# What makes a binder fit the Phe106 strand of a DUF1694 protein?

Phe106 is the residue to notice first: a large aromatic side chain on a target strand, with Tyr104 on one side and Gln108 on the other. The target is a DUF1694 domain-containing protein from Bacillota. Around that strand lie a helical patch that includes Ile87, Met91 and Thr98, a loop from His101 to Pro103, and another loop running from Ser109 to Phe112.

Target sequence: MTDKGELEAARRFGNQSELAKTLQVESGGLVPQLKRRERAQLLGQLRERVLWGVTKQALDSKAVHPAFVQALDSGRCERLLVRSDVITLAMSYVLQATAHHIPYTFVQSPEFTGDVTVVLVSDCPIEESHDPIIN

The binder is a 66-residue miniprotein. Its third strand lines up beside the target strand, with backbone hydrogen bonds from Val57, Leu59, Val61 and Phe63. Its first helix brings Ile34, Val38 and Tyr45 to the same site.

Starting design: MLHYIEIIYKLKELDADEFTVHERIGFYEEDPDIIKIVRAGEKRYEEIERENPGTIVLLEVTFYPQ

Computed backbone of the complex, before any changes:
């Protein structure tokens, strides 16, 4: 009996963790490197899963950008990611996620690059019809 | 237990494969203050960094709303 438990365990804890999913991307050798760069700039997320990304500069206003609130109201949000060095600055975004019953994650990796410090993650891939970055 | 913090961190030691650790901090209170939840997560975050200098590849602390 091929087991749902084995597949779920592999997906969650074993060699089939989130890293294993990334390594299973079907492509020529260059696609994993491009995806790695994209993930580094978006707190681990591919662009197609990002509703909005908020730069550190945009956090100076302390107010949550209206477009971000609009996306939270859409019901298609999986979780909020906050880079660990801006937790205090991003508290208004965390409070909005909590008010909308959306999980939030403080995240850090030495591989992260760029200016995006907060990412609103979609529950499904989205069409990239606009620039997702709020400055 | 109605709320909890899920902590996932990946470690990479020299000449070894990456491995992942999962931890949970539970709250017995029905409606714990968000500040208390965040502080508990921050405290554990800092402890993990201190205990694993230079080996952390990814550290995620997730707060699940009720």

Structures and outcomes here are all computed, not measured: each verdict on binding reflects how well a structure prediction model rated the interface. Whether any of these proteins truly binds is unknown. Each mutant carries one change to the working design, which is the best version so far.

## 1. The T62S mutant

Thr62 sits on the binder's third strand. Would the binder bind better or worse after T62S?

Prediction: Worse, apparently. Thr62 hydrogen-bonds to the target's Thr105 and rests against it, and Ser62 does both as well. Serine keeps the hydroxyl and loses only a methyl group, so the smaller nonpolar surface may cost something, but the pose also shifts and the listed contacts do not settle the matter. The working design keeps Thr62.

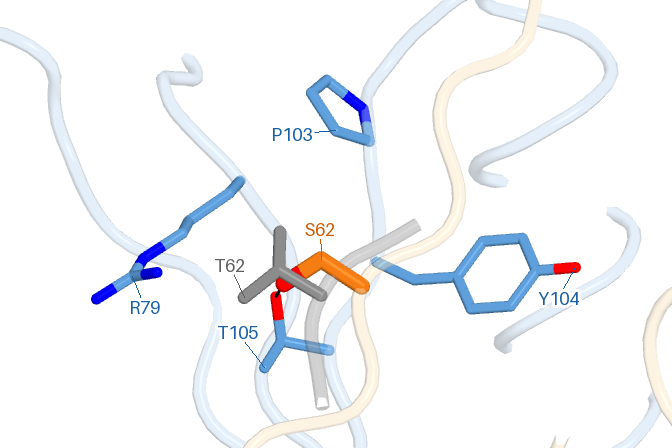
T62S in close-up, with the old side chain in gray, the new one in orange and the target's Arg79, Pro103, Tyr104 and Thr105 in blue. Throughout, dashed lines are the polar contacts of just the one model drawn; the discussion ignores those that don't recur across predictions.

## 2. The E49Q mutant

Glu49 is on the binder's first helix, at the edge of the interface. I'm planning to introduce E49Q. What happens to binding?

Prediction: Binding increases. Both the old glutamate and the new glutamine make only marginal contact with the target's Gln108. The change removes a negative charge while keeping a polar side chain of similar size, which may suit a polar neighbor, though so light a touch explains little. The pose shifts too. Gln49 joins the working design.

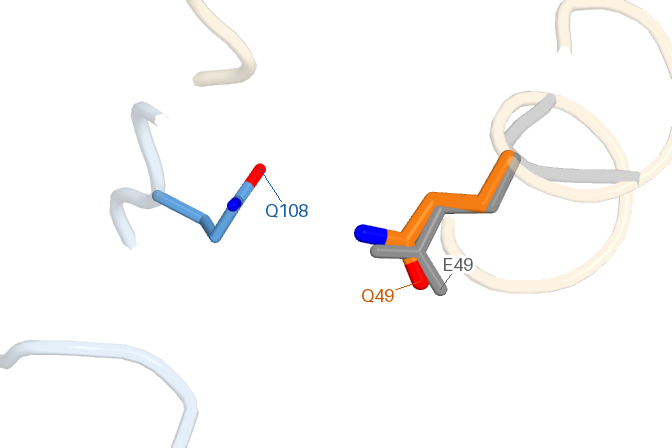
E49Q in close-up, the old binder laid onto the new pose, with the target's Gln108 drawn.

## 3. The F63L mutant

Phe63 is near the end of the binder's third strand. Does F63L hurt the binder's binding?

Prediction: Yes, it hurts binding badly. Phe63 pairs with the target's Tyr104 through its backbone, while its ring lies against Tyr104 and Phe106. Leu63 retains all of these contacts in name, but it is smaller and not aromatic, so it probably fills the space between two target aromatics less well. Elsewhere, Val57 loses its backbone hydrogen bond to the target's Ser109, and Glu60 no longer packs on Val107. Phe63 stays.

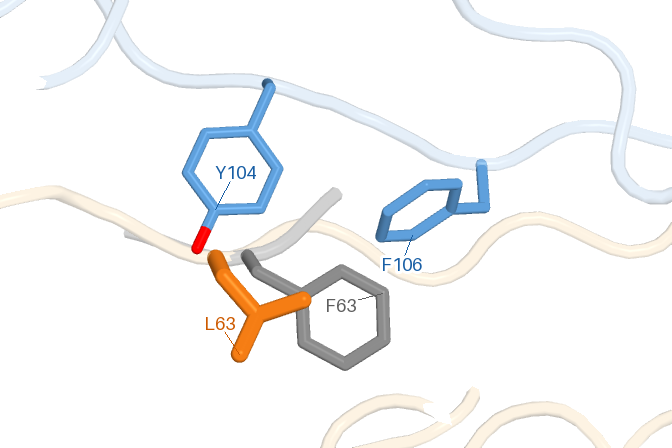
F63L in close-up, with the target's Tyr104 and Phe106 drawn.

## 4. The Q49M mutant

This mutant returns to helix position 49, now a glutamine. Could you give me your best estimate of whether Q49M strengthens, weakens or preserves binding to the target?

Prediction: Weakens, by this estimate. Gln49 has just a slight contact with the target's Gln108, and Met49 has no lasting contact with the target at all. Methionine is nonpolar, so a likely reading is that it gains nothing beside a polar residue at the rim. Gln49 is kept.

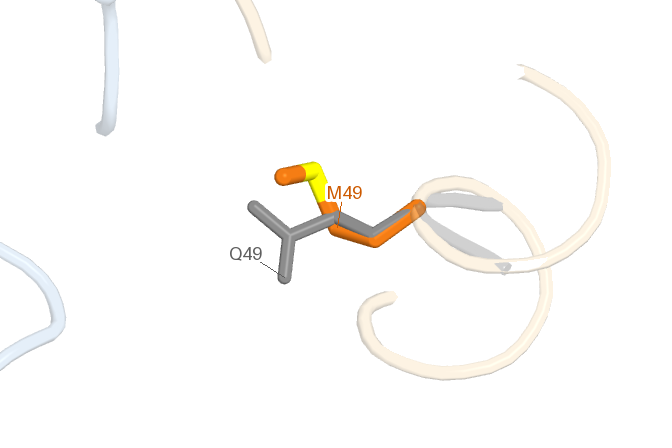
Q49M in close-up, the old binder laid onto the new pose, with no target residue close enough to be drawn.

## 5. The P65Q mutant

Pro65 comes at the end of the binder's third strand, next to last in the chain. Does P65Q leave binding unchanged?

Prediction: No, binding goes down, and by a lot. Pro65 packs against the target's His101, Ile102 and Pro103. Gln65 gives up that packing, and its side chain instead hydrogen-bonds to the backbone of the target's Thr98. One polar contact seems a poor exchange for a compact nonpolar one, though the pose also shifts. The working design keeps Pro65.

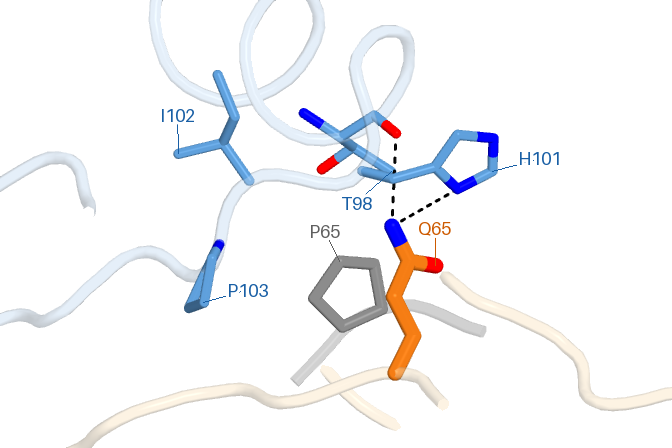
P65Q in close-up, with the target's Thr98, His101, Ile102 and Pro103 drawn.

## 6. The T62Y mutant

Position 62 comes up again, this time with a far larger side chain. Can you tell me whether T62Y improves or worsens binding to the target?

Prediction: Worsens it, severely. Thr62 has its hydrogen bond to the target's Thr105 and packs there. With Tyr62 the model cannot settle on a reliable placement for the binder, so there are no new contacts to interpret. Tyrosine keeps a hydroxyl but adds a bulky ring, and that size is the likeliest obstacle. Thr62 stays.

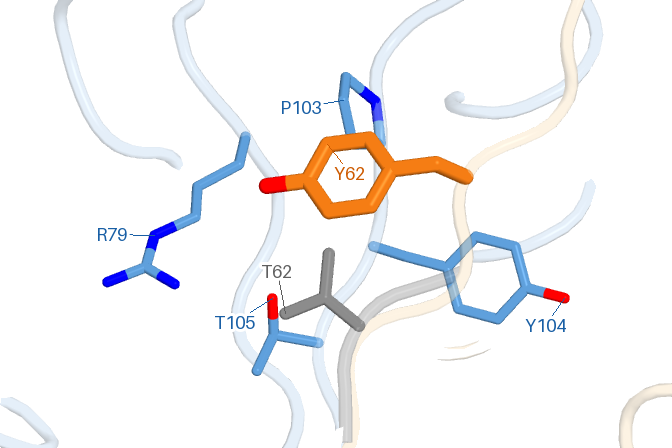
T62Y in close-up, the mutant laid onto the earlier design's pose, with the target's Arg79, Pro103, Tyr104 and Thr105 drawn.

## 7. The E18Y mutant

The binder's Glu18 lies in a loop. Would the binder bind better or worse after E18Y?

Prediction: Much worse, apparently. Glu18 has no lasting contact with the target, and the Tyr18 mutant gives no trustworthy bound pose. The contacts therefore don't explain the drop. All that can be said is that a charged side chain has been replaced by a large aromatic one, and this loop appears not to tolerate it. Glu18 remains.

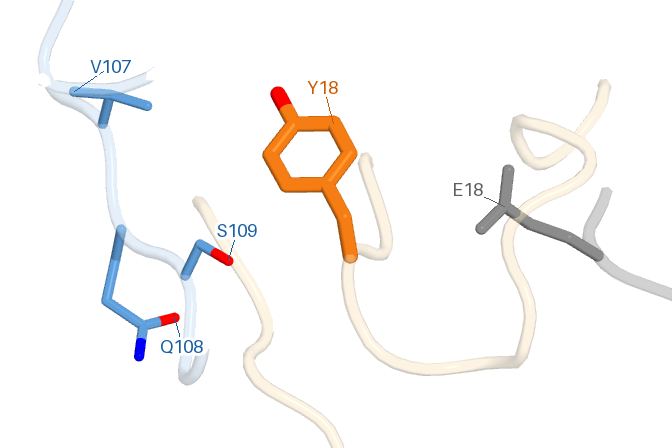
E18Y in close-up, the mutant laid onto the earlier design's pose, with the target's Val107, Gln108 and Ser109 drawn.

## 8. The Y45K mutant

Tyr45 is on the binder's first helix. I'm planning to introduce Y45K. What happens to binding?

Prediction: Binding increases. Tyr45 hydrogen-bonds to the target's Ser84 and packs on Ser84 and Gln108. Lys45 keeps only a faint contact with Gln108, so the gain does not come from more contact at this position. As the pose shifts, the binder's Leu59 now packs on Gln108. A charged, flexible side chain may simply be more at ease at this polar edge than an aromatic ring. Lys45 joins Gln49 in the working design.

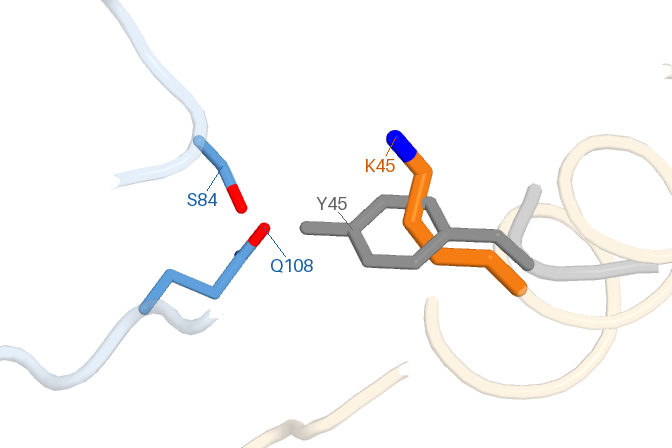
Y45K in close-up, with the target's Ser84 and Gln108 drawn.

## 9. The T62S mutant, on a new background

This is the same change as in the first mutant, now made alongside Gln49 and Lys45. Does T62S hurt the binder's binding?

Prediction: No, it helps. Ser62, like Thr62, hydrogen-bonds to the target's Thr105 and packs on it. The local contacts match those seen before, yet the verdict is reversed. What differs is the background and the overall pose, so the effect of serine here seems to depend on how the rest of the binder sits. Ser62 is carried forward.

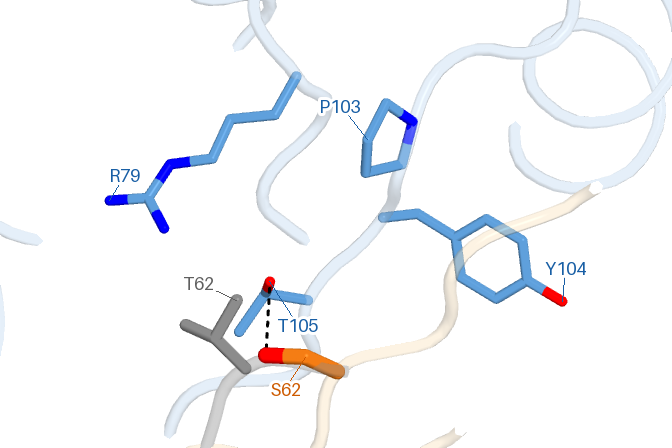
T62S in close-up on the later design, with the target's Arg79, Pro103, Tyr104 and Thr105 drawn.

## 10. The Y64V mutant

Tyr64 is on the binder's third strand, between Phe63 and Pro65. Could you give me your best estimate of whether Y64V strengthens, weakens or preserves binding to the target?

Prediction: Weakens, by this estimate. Tyr64 packs on the target's Pro103, and so does Val64, but valine is much smaller and probably covers less of it. Nearby, Pro65 stops packing on Thr98 and Tyr104, and the binder's Glu42 loses a hydrogen bond to Ser84. New packing by Ile8 on the target's Leu19 and by Glu60 on Val107 does not make up for this. Tyr64 stays.

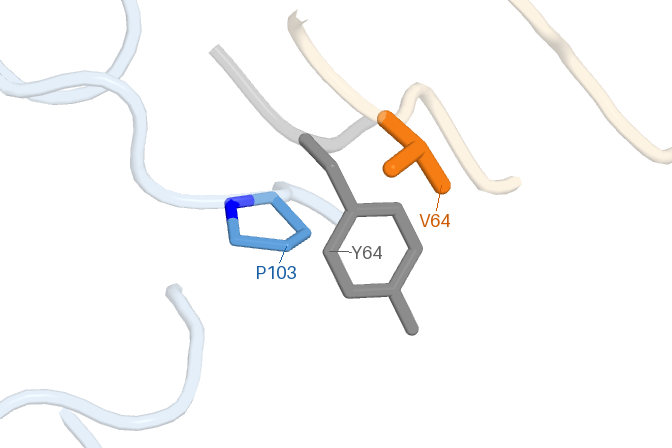
Y64V in close-up, with the target's Pro103 drawn.

## 11. The E60Q mutant

Glu60 is in the middle of the binder's third strand. Does E60Q leave binding unchanged?

Prediction: No, binding goes down. Glu60 hydrogen-bonds to the target's Ser17 and to the backbone of its Leu19, and packs on Leu19 and Thr105. Gln60 loses both hydrogen bonds and packs on Thr105 and Val107. Losing the negative charge may weaken the hold on those polar partners. The pose shifts as well: Ile34 and Ile35 give up packing on the target, while Val57 gains a backbone hydrogen bond to Ser109. Glu60 is kept.

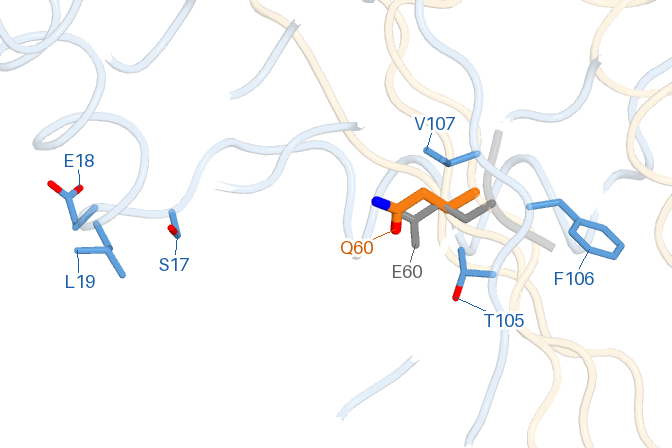
E60Q in close-up, with the target's Ser17, Glu18, Leu19, Thr105, Phe106 and Val107 drawn.

## 12. The F19D mutant

The binder's Phe19 sits in the same loop as Glu18. Can you tell me whether F19D improves or worsens binding to the target?

Prediction: Improves it. Neither Phe19 nor Asp19 has a lasting contact with the target, so any benefit is indirect. An acidic side chain is generally more comfortable than a bare aromatic ring where nothing covers it, which may be part of the reason. In the shifted pose, Met1 packs on the target's Thr98, and His3 hydrogen-bonds to Tyr104 and packs on it. In return, Leu58 loses packing on Leu19 and Ser109, and Glu60 loses its hydrogen bond to the Leu19 backbone. Asp19 enters the working design.

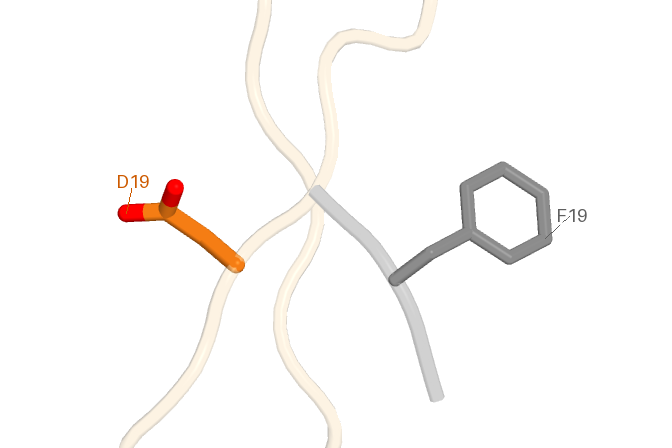
F19D in close-up, the old binder laid onto the new pose, with no target residue close enough to be drawn.

## 13. The E60T mutant

Position 60 is tested again, in the new pose. Would the binder bind better or worse after E60T?

Prediction: Worse, apparently. Glu60 now only grazes the target's Thr105, Phe106 and Val107, and Thr60 grazes the same residues plus Leu23. Larger differences appear elsewhere: the binder loses Asp17's salt bridge with Arg36, Arg39's hydrogen bond to the Ser84 backbone, and Leu58's packing on Phe112. Pro65 and Gln66 gain contacts, evidently not enough to compensate. Like glutamine, threonine lacks the negative charge, which may matter here. Glu60 stays.

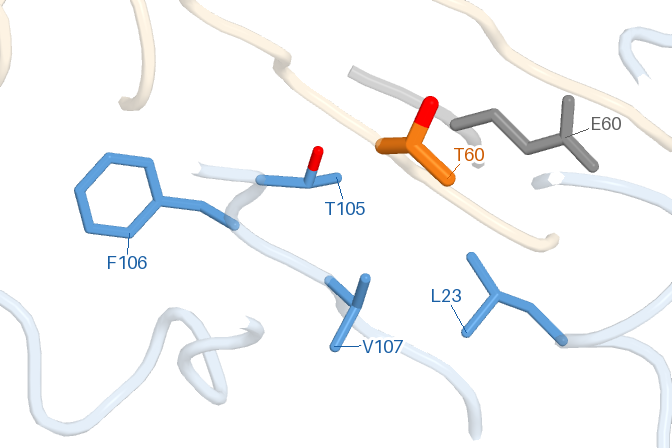
E60T in close-up, the old binder laid onto the new pose, with the target's Leu23, Thr105, Phe106 and Val107 drawn.

## 14. The I35D mutant

Ile35 is on the binder's first helix, facing the helical patch. I'm planning to introduce I35D. What happens to binding?

Prediction: Binding stays put, more or less. Ile35 packs on the target's Ile87 and Met91, whereas Asp35 has only a slight contact with Ile87. Trading a nonpolar side chain for a charged one beside nonpolar residues would normally be expected to cost something, and the contacts do not show why it doesn't. With no gain to justify it, Ile35 is kept.

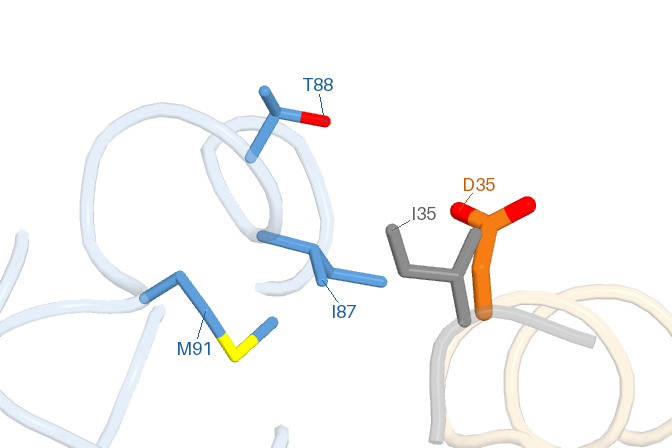
I35D in close-up, with the target's Ile87, Thr88 and Met91 drawn.

## 15. The K45E mutant

Helix position 45 now holds a lysine. Does K45E hurt the binder's binding?

Prediction: No, binding is essentially unchanged. Lys45 hydrogen-bonds to the target's Gln108 and packs on it, and Glu45 keeps the hydrogen bond without the packing. Gln108 is polar but uncharged, so it can plausibly partner either charge. Lys45 stays.

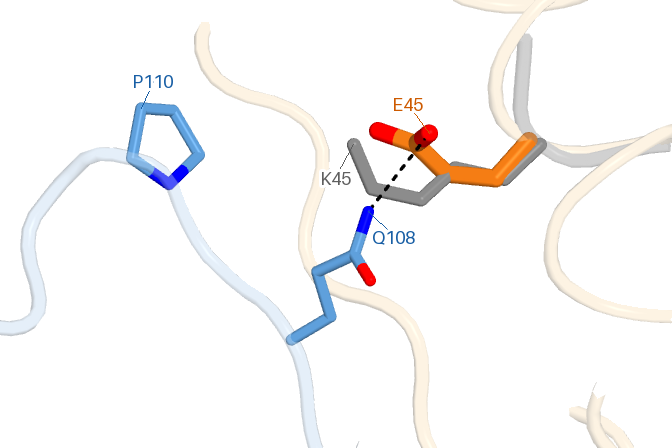
K45E in close-up, with the target's Gln108 and Pro110 drawn.

## 16. The Y64I mutant

Tyr64 is replaced once more, by a different branched side chain. Could you give me your best estimate of whether Y64I strengthens, weakens or preserves binding to the target?

Prediction: Preserves it, by this estimate. Tyr64 and Ile64 both pack on the target's Pro103, and Pro65 gains packing there too. Isoleucine is larger than valine, which may help it stand in for tyrosine, but the two were tried on different backgrounds. Tyr64 is retained.

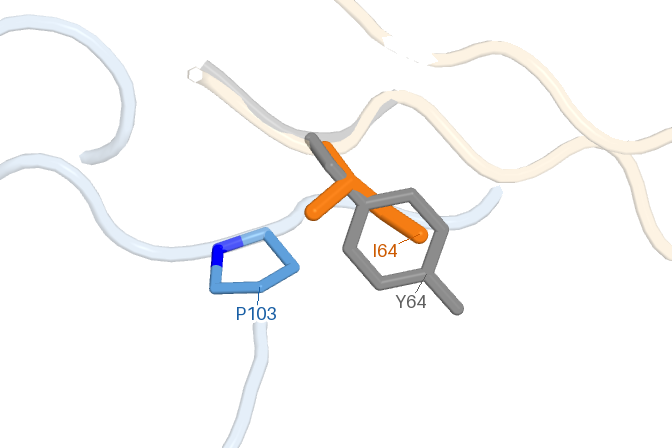
Y64I in close-up, with the target's Pro103 drawn.

## 17. The F63P mutant

The last residue in question is Phe63 again. Does F63P leave binding unchanged?

Prediction: No, binding goes down sharply. Phe63 pairs with Tyr104 through its backbone and packs on Tyr104 and Phe106. With Pro63 the model finds no dependable pose. Proline is poorly suited to strand pairing and also lacks the aromatic ring, so either loss could be responsible. Phe63 stays.

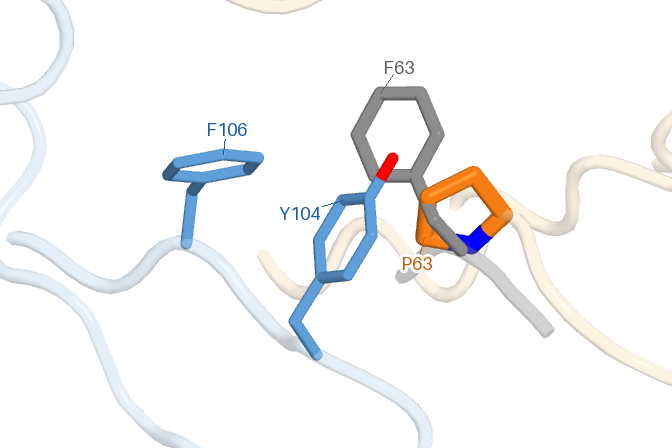
F63P in close-up, with the target's Tyr104 and Phe106 drawn.

## The final design

The best design carries E49Q, Y45K, T62S and F19D, and is predicted to bind far better than the starting one.

Final design: MLHYIEIIYKLKELDADEDTVHERIGFYEEDPDIIKIVRAGEKRKEEIQRENPGTIVLLEVSFYPQ

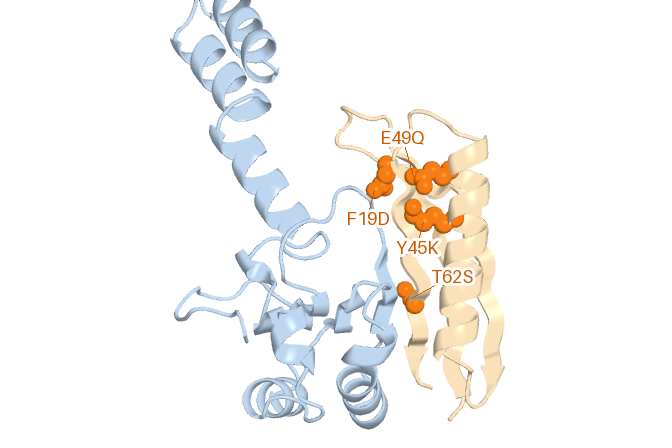
The whole final complex, with the target in pale blue, the binder in pale orange and the side chains that differ from the start shown as orange spheres.

## What this target wants from a binder

The predictions favor a strand that pairs with the target from Tyr104 to Gln108, held in the final model by the backbones of Leu59, Val61 and Phe63. Position 63 should be aromatic, since leucine and proline both fare far worse there. Position 65 favors proline against the His101 to Pro103 loop, and glutamine is a poor substitute.

Position 62 calls for a small side chain with a hydroxyl to meet Thr105. Tyrosine looks too big, and the choice between serine and threonine depends on the background. Glutamate is favored at 60, where glutamine and threonine both score worse, though shifting poses blur the reason. Position 64 needs enough nonpolar bulk to cover Pro103: tyrosine and isoleucine look equivalent, valine weaker.

On the helix, the polar edge near Gln108 favors a charged residue at 45, of either sign, and glutamine over glutamate or methionine at 49. Position 35 seems tolerant. Ile34 and Val38 pack on Phe106 in the final model, but neither was varied. Nor were Lys12 and Asp17, which form salt bridges with the target's Glu111 and Arg36.

In the binder's loop, aspartate is preferred to phenylalanine at 19, and tyrosine at 18 is best avoided, although direct contacts explain neither result.